# An antibody Fv against the transcriptional regulator TtuA

The site on TtuA, an HTH-type transcriptional regulator from Hyphomicrobiales, mixes acidic side chains, arginines and nonpolar patches on a largely helical surface. A binder has to cover the nonpolar parts while giving neighbouring charges either a partner or access to water.

Target sequence: MQFGIVFMELRQLSYFVAVAEELHFGRAAMRVNIAQPALSTQVQALEKGLGVQLLTRSTRKVELTRAGEVFYDRCVRMLGELDLSAEMARAAGGGCWFPRRTEPVRRIISIEN

Starting Fv: VH: QVQLQESGPGLVAPSQSLSITCTVSGFSLTRFSVNWVRQPPGKGLEWLGMIWASGETSYNSALKSRLSISKDNSKSQVFLKMNSLHTDDTARYYCARSRMMNLAYWGQGTTVTVSS VL: DIVLTQSPASLSASVGETVTITCRASGNIDNMLAWYQQKQGKSPQLLVYYASRLLDGVPSRFSGSGSGTQYSLKINSLQPDDFGSYYCQHVDEKSTFGGGTKLEIK

Predicted starting complex, target first:
Amino acid sequence: MQFGIVFMELRQLSYFVAVAEELHFGRAAMRVNIAQPALSTQVQALEKGLGVQLLTRSTRKVELTRAGEVFYDRCVRMLGELDLSAEMARAAGGGCWFPRRTEPVRRIISIEN
Amino acid sequence: QVQLQESGPGLVAPSQSLSITCTVSGFSLTRFSVNWVRQPPGKGLEWLGMIWASGETSYNSALKSRLSISKDNSKSQVFLKMNSLHTDDTARYYCARSRMMNLAYWGQGTTVTVSS
Amino acid sequence: DIVLTQSPASLSASVGETVTITCRASGNIDNMLAWYQQKQGKSPQLLVYYASRLLDGVPSRFSGSGSGTQYSLKINSLQPDDFGSYYCQHVDEKSTFGGGTKLEIK
Repeated sequence: MQFGIVFMELRQLSYFVAVAEELHFGRAAMRVNIAQPALSTQVQALEKGLGVQLLTRSTRKVELTRAGEVFYDRCVRMLGELDLSAEMARAAGGGCWFPRRTEPVRRIISIEN
Repeated sequence: QVQLQESGPGLVAPSQSLSITCTVSGFSLTRFSVNWVRQPPGKGLEWLGMIWASGETSYNSALKSRLSISKDNSKSQVFLKMNSLHTDDTARYYCARSRMMNLAYWGQGTTVTVSS
Repeated sequence: DIVLTQSPASLSASVGETVTITCRASGNIDNMLAWYQQKQGKSPQLLVYYASRLLDGVPSRFSGSGSGTQYSLKINSLQPDDFGSYYCQHVDEKSTFGGGTKLEIK
């Protein structure tokens, strides 16, 4: 197994959380504005990188595995912290304002990374 | 820290409209659904409806014609509106946040009395 | 729409007893069922989800079971703090609560 945390993407975490909250790939895909096959592929890539199943799938329903529940709770915290960090950065930046250089331990949130 | 707090009018006359605001903190409305549940005095819980993270809504079929749920993501607020009130609409109204669709986090609720 | 029938509507038991509350669905709900506890004057609290998974922090004397249309909440070694009302909920695009069970201590 490759060192999987090096290759995880923030959008994959968001996609997984969306599926977990909707328990339905179609609704989750609509929420994150991508095609359902692409959403499913990205969540499968996340599972492959971690080496565990996060979701079980049947023709009737989607459920989280125990590993999925653990990872979900951590993802919610991480994404929440990133959202807060972006909000705080915008408040400090005031538009055209250049950031102060202090002891930067920063989590910069970007769609492009 | 996930928190939800309901704010409503307290007393409303029959035939008027009810508006309740759920103010949330500790999470984003763009990631989680919020549900509305009411409880008449001395009675059980009744699910009213929900607003999904996407902004789509689902309603209790019996109440759908009178209910409207909306939100303002930037203000972290969810709104419940109920039209054509009856005295039977007297209840404590809760908002609750999901965790994998289950209602893991509840506000303390706000009491609404519908009386002349 | 799914209808949930809870039984019994009320129950009296002594501390140390084991009690079981049931919830019957009008159709198959595929374990999409939660249990809530509500103490007098308080908001409901989630105990069990997916029929049998216990929320972190809930005492292990609580357990959920069942499948299809028949579900149960069991409370072993009843404690004074366990009295109150209990509700089952079917969770889907539209949700439904059971009628509730009031648990009173003798």

All structures and changes in binding here come from computation, not measurement. Numbering is sequential along each chain; H: and L: mark the binder's heavy and light chains, and unprefixed residues belong to the target. Each mutant is made from the baseline, the best design so far.

## CDR-H3 and the acidic helices

H:p.Ser98Lys replaces a serine that hydrogen-bonds to Glu21. The binder bearing it is predicted to stick far worse than the baseline. No reliable pose emerges; lysine complements the charge but may be too long for the space.

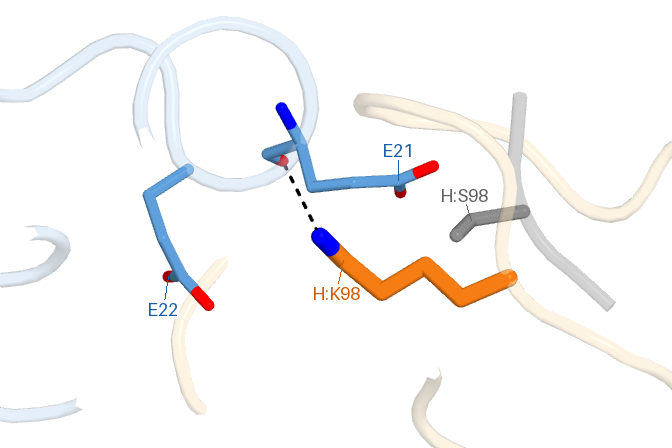
H:p.Ser98Lys near Glu21 and Glu22, with the old side chain gray, the new one orange and target residues blue. Dashes in these pictures mark polar contacts in a single prediction; the text follows the consensus of the predictions, so the two can differ.

H:p.Arg99Tyr removes an arginine that lies against Tyr72 and forms a salt bridge with Asp73. Predicted affinity falls sharply. The binder has no convincing placement, plausibly because tyrosine cannot replace the charge pair.

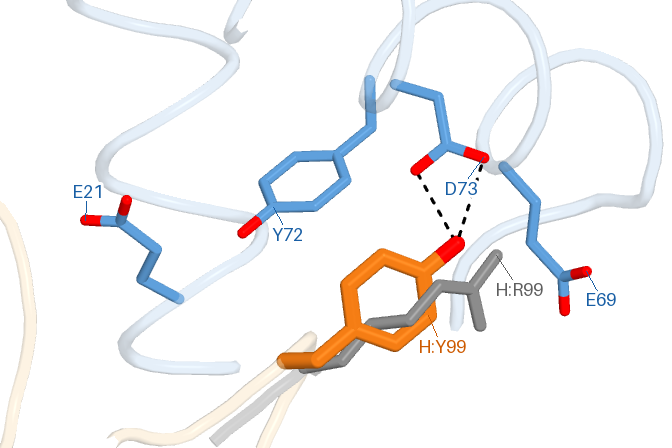
H:p.Arg99Tyr with Glu21, Glu69, Tyr72 and Asp73.

H:p.Met100Lys alters a residue that rests on Leu64, Glu69 and Tyr72 and hydrogen-bonds to Glu21 through its backbone. Computed binding trails the baseline badly. The pose is uncertain; partly burying a charge here is probably costly.

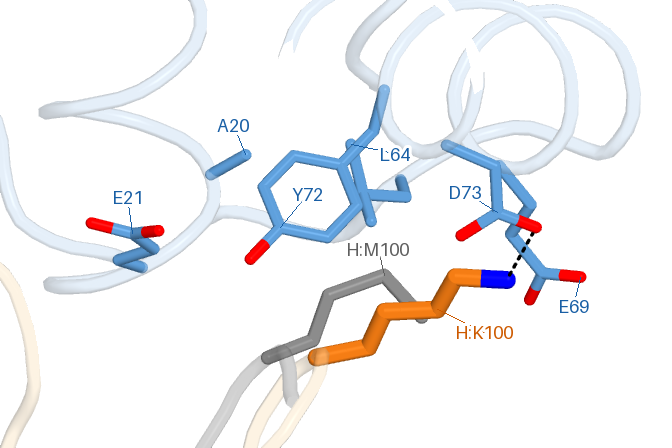
H:p.Met100Lys with Glu21, Leu64, Glu69 and Tyr72.

## Glu69 and the edges of the site

H:p.Glu56Asp shortens a residue that grazes Met30, while L:p.Tyr49Asp removes a framework tyrosine that packs against and hydrogen-bonds to Glu69. This mutant is expected to stick far worse, and no trustworthy pose results. Aspartate may repel Glu69, though the mutations are not separated.

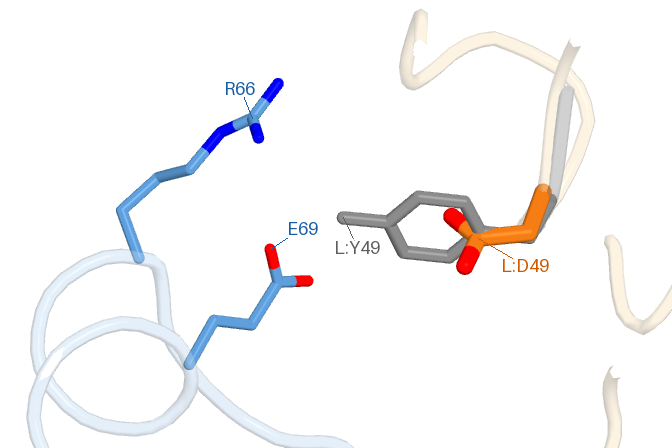
L:p.Tyr49Asp near Arg66 and Glu69, with the mutant laid onto the earlier pose.

H:p.Thr30Trp enlarges a residue barely reaching Arg31, and L:p.Arg53Tyr removes a salt bridge to Glu69 and a hydrogen bond to the Leu64 backbone. Modelled affinity drops steeply. With no dependable pose, either lost polar contacts or added bulk could be responsible.

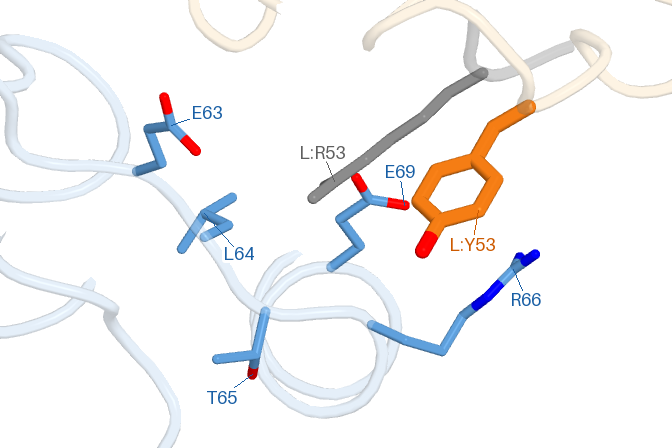
L:p.Arg53Tyr with Glu63, Leu64 and Glu69.

H:p.Phe32Tyr adds a hydroxyl to a ring lying on Glu21 and Val76; H:p.Ser54Gly trims a serine skimming Arg31. Predicted binding trails the baseline. H:Tyr32 keeps Glu21 but loses Val76, H:Gly54 brushes Glu22, and H:Trp52 gains Arg27. The lost nonpolar contact may contribute.

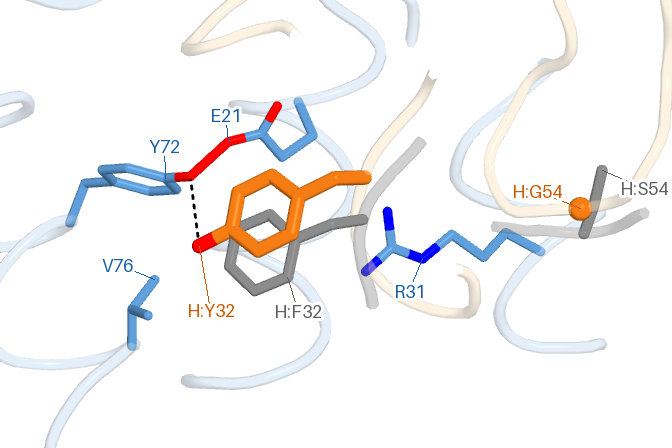
H:p.Phe32Tyr and H:p.Ser54Gly with Glu21, Arg31 and Val76.

H:p.Ser54Thr, L:p.Asn31Thr and L:p.Tyr50Lys change residues that lightly touch Arg31, Lys61 and Glu63, respectively. This binder is predicted to stick about as well as the baseline, which stays. H:Thr54 settles against Arg31 and L:Lys50 against Glu63, while L:Thr31 has no lasting contact. These changes may be minor or may cancel.

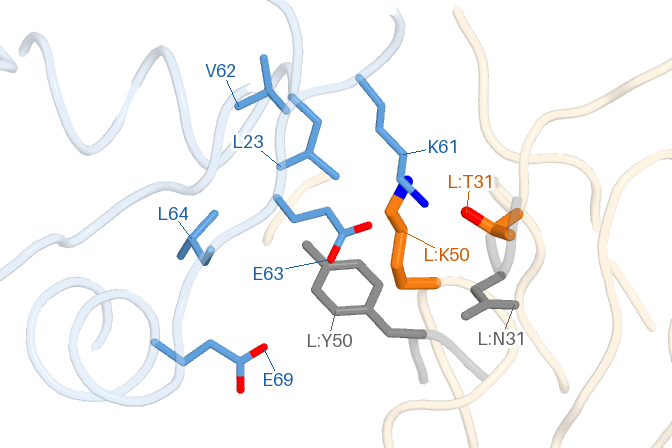
L:p.Tyr50Lys and L:p.Asn31Thr near Leu23, Lys61 and Glu63.

## CDR-H3 between Leu23 and Tyr72

H:p.Met101Arg replaces a methionine resting on Glu22 and Leu23. Predicted affinity climbs, and this mutant becomes the baseline. Arginine keeps both contacts and adds Glu21. Its long stem probably stands in for methionine while its charge suits the glutamates, despite nearby Arg27.

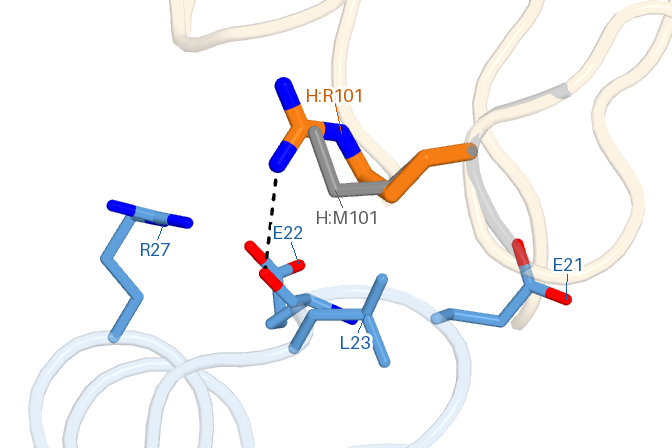
H:p.Met101Arg with Glu21, Glu22, Leu23 and Arg27.

H:p.Met100Val shortens the methionine, which now touches Ala20 as well as Leu64, Glu69 and Tyr72. Computed binding falls behind the baseline. Valine keeps the backbone bond to Glu21 and gains Leu23, and H:Trp52 hydrogen-bonds to Glu22. However, the Ala20 and Glu69 contacts vanish, suggesting insufficient reach.

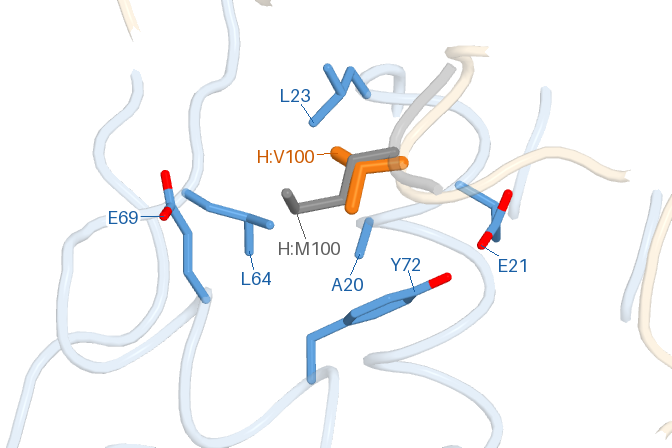
H:p.Met100Val with Ala20, Leu23, Leu64, Glu69 and Tyr72.

H:p.Met100Phe puts a ring among the same neighbours. The binder is expected to stick worse than the baseline. Phenylalanine retains Leu64, Glu69 and Tyr72 but loses Ala20 and the backbone bond to Glu21, perhaps because it fits this loop setting less easily.

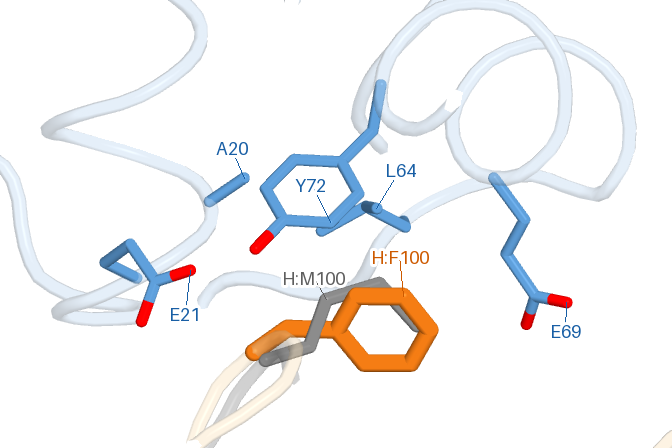
H:p.Met100Phe with Ala20, Glu21, Leu64, Glu69 and Tyr72.

## CDR-H1 and its neighbours

H:p.Met100Phe returns alongside H:p.Arg31Trp and H:p.Phe32Val. The outgoing arginine hydrogen-bonds to Ser14 and Arg31, lies on Leu79 and pairs with Asp83; H:Phe32 touches Glu21 and Val76. Predicted affinity rises, and all three mutations enter the baseline.

H:Trp31 covers Ser14, Leu79 and Asp83, hydrogen-bonding to Asp83 and the Leu79 backbone. H:Val32 keeps its predecessor's partners, and H:Phe100 now reaches Ala20. H:Ser28 gains a hydrogen bond to Asp83 and H:Ser33 bonds to Glu21, while H:Arg101 stops packing on Glu22. Since H:Phe100 alone is unfavourable, the gain probably depends on the CDR-H1 changes, individually or in combination.

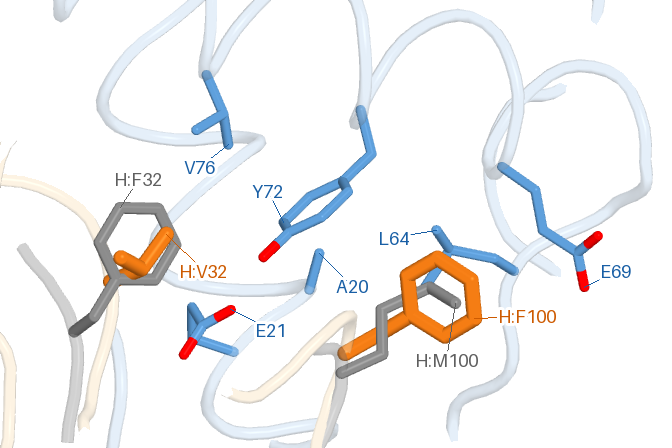
H:p.Met100Phe and H:p.Phe32Val with Ala20, Glu21, Leu64, Tyr72 and Val76.

H:p.Trp31Arg and H:p.Phe100Lys replace the rings on Leu79 and Tyr72, respectively. Modelled binding trails the baseline by a wide margin. H:Arg31 pairs with Asp83 and H:Lys100 with Glu69, but the pose shifts: H:Val32 leaves Glu21 and Val76, and position 100 loses Ala20 and Leu64. New salt bridges apparently cannot repay the lost packing.

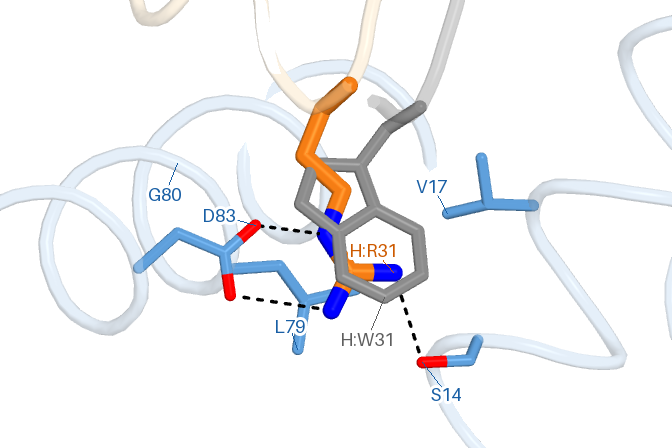
H:p.Trp31Arg with Ser14, Leu79, Gly80 and Asp83.

H:p.Ser33Arg replaces a hydrogen-bond partner of Glu21, and L:p.Asp30Arg reverses a charge that pairs with Arg60, in a residue whose backbone bonds to Lys61. The binder is predicted to stick worse. H:Arg33 forms salt bridges with Glu21 and Glu22, but H:Val32 loses Glu21 and L:Arg30 disengages. Repulsion from the basic loop may outweigh the gains.

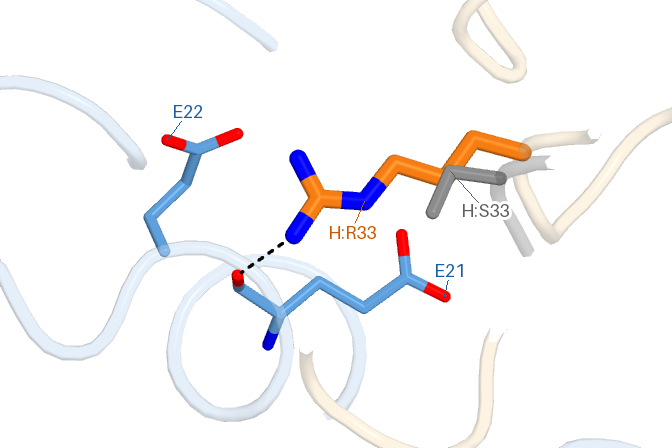
H:p.Ser33Arg with Glu21 and Glu22.

## Contacts across both chains

H:p.Trp52Gly removes a ring lying on Glu22 and Arg31, while L:p.Tyr50Phe takes the hydroxyl from one touching Leu23 and Glu63. Computed affinity climbs, and both mutations join the baseline. H:Gly52 has no steady contact, and L:Phe50 keeps only Leu23. H:Arg101 trades packing on Glu21 for a hydrogen bond to its backbone and a salt bridge with Glu22. Removing the tryptophan may make room for this, although neither mutation is tested alone.

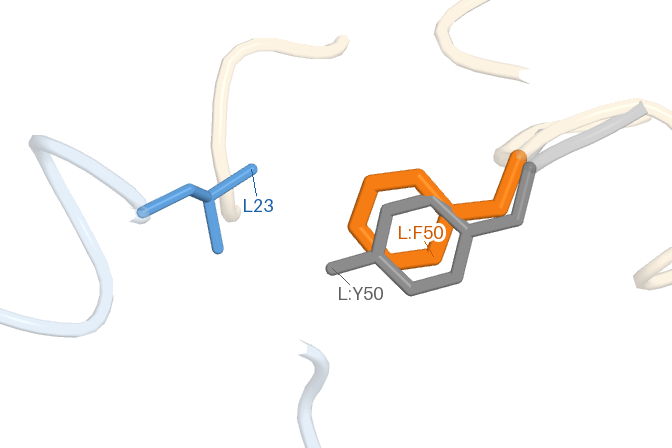
L:p.Tyr50Phe beside Leu23, with the old binder laid onto the new pose.

H:p.Val32Phe, H:p.Arg99Tyr and L:p.Asp30Gln change the residues touching Glu21 and Val76, Tyr72 and Asp73, and Arg60, respectively. Predicted binding falls far short of the baseline. No credible pose forms. H:p.Arg99Tyr was already damaging alone and may suffice to explain this.

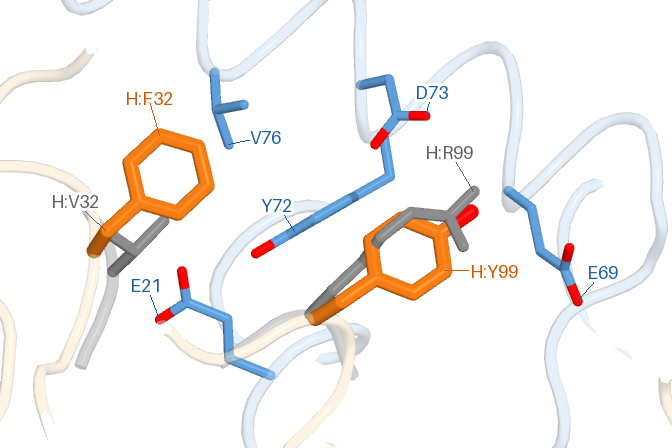
H:p.Val32Phe and H:p.Arg99Tyr with Glu21, Tyr72, Asp73 and Val76.

H:p.Ser28Phe removes a hydrogen bond to Asp83, H:p.Glu56Ser removes a glutamate paired with Arg31 but close to Glu22, and H:p.Leu103Met changes a residue without steady target contact. This mutant is expected to stick worse. H:Phe28 lies on Gly80, Glu81 and Leu84, while the other two make no lasting contact. H:Val32 and H:Ser98 both lose Glu21, so the new packing probably fails to offset the losses.

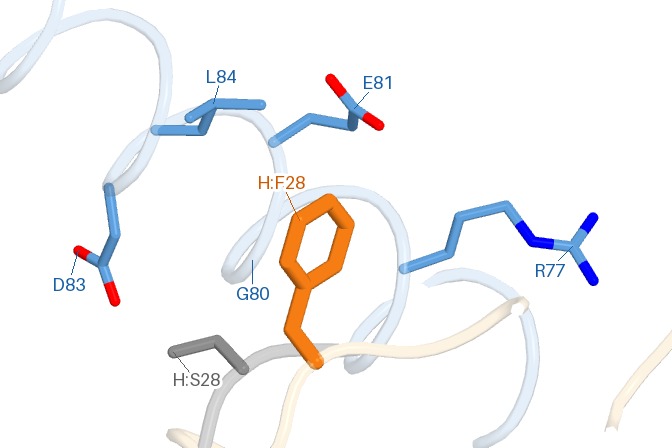
H:p.Ser28Phe with Gly80, Glu81, Asp83 and Leu84.

H:p.Gly26Ile alters a residue with no steady contact, H:p.Phe100Arg replaces the ring on Leu64, Glu69 and Tyr72, and L:p.Tyr49Pro removes a partner of Glu69. Modelled affinity plunges. H:Ile26 grazes Arg77, and H:Arg100 keeps the packing and adds a salt bridge to Glu69. However, L:Pro49 disengages, and H:Val32 and H:Ser33 lose Glu21. These losses may matter, but no single mutation can be blamed.

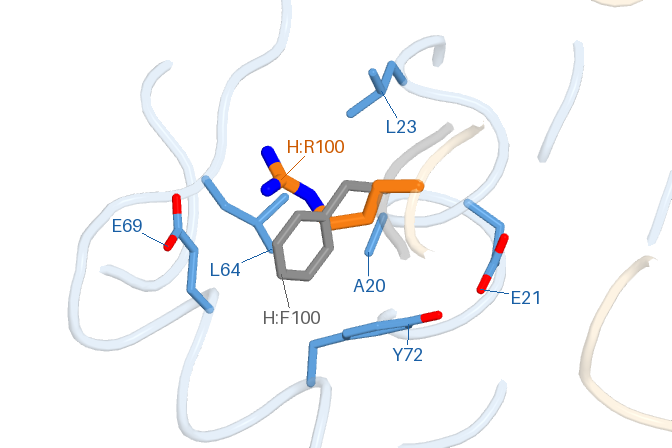
H:p.Phe100Arg with Glu21, Leu64, Glu69 and Tyr72.

L:p.Tyr49Asn changes only the tyrosine that lies against and hydrogen-bonds to Glu69. Predicted binding lags far behind the baseline. Asparagine hardly reaches Glu69, and L:Arg53 loses a salt bridge to Glu63, although L:Asp30 gains packing on Lys61 and L:Phe50 on Glu63. Tyrosine's reach and ring seem important, consistent with the aspartate and proline mutants.

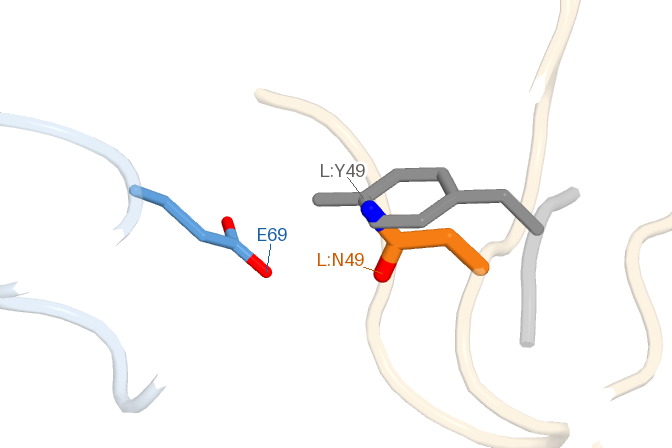
L:p.Tyr49Asn beside Glu69.

## The assembled interface

The best design carries H:p.Arg31Trp, H:p.Phe32Val, H:p.Trp52Gly, H:p.Met100Phe, H:p.Met101Arg and L:p.Tyr50Phe. It is predicted to bind far better than the starting Fv, with a confidently modelled interface.

Final Fv: VH: QVQLQESGPGLVAPSQSLSITCTVSGFSLTWVSVNWVRQPPGKGLEWLGMIGASGETSYNSALKSRLSISKDNSKSQVFLKMNSLHTDDTARYYCARSRFRNLAYWGQGTTVTVSS VL: DIVLTQSPASLSASVGETVTITCRASGNIDNMLAWYQQKQGKSPQLLVYFASRLLDGVPSRFSGSGSGTQYSLKINSLQPDDFGSYYCQHVDEKSTFGGGTKLEIK

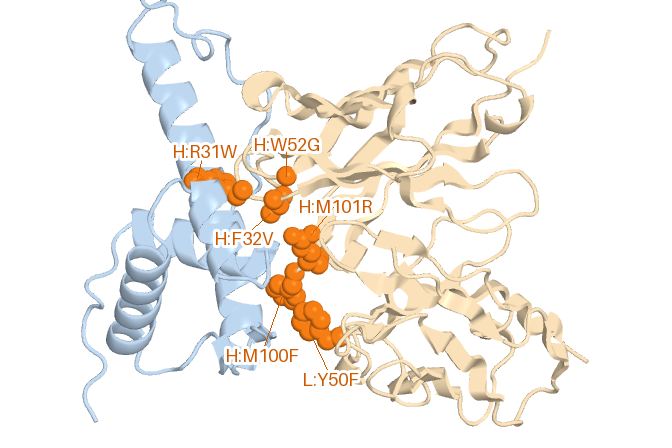
The whole final complex, with the target pale blue, the binder pale orange and side chains that differ from the start as orange spheres.

The predictions favor a small hydrogen-bonding H:Ser98 at Glu21, H:Arg99 against Tyr72 and Asp73, H:Arg101 across Glu22 and Leu23, and L:Tyr49 at Glu69. Position H:100 appears to need a large, uncharged side chain over Leu64 and Tyr72, with phenylalanine favored only alongside H:Trp31 at Leu79 and H:Val32 at Val76.

With less certainty, since they change only in combinations, the predictions also favor H:Gly52 with L:Phe50, serines at H:28 and H:33, and keeping L:Asp30, L:Arg53 and H:Glu56 paired with Arg60, Glu69 and Arg31. They argue against lysine at H:98, positive charge at H:100, and shortening L:Tyr49. On this acidic surface, an added salt bridge does not appear to be worth disrupted packing or the loss of the hydrogen bonds around Glu21.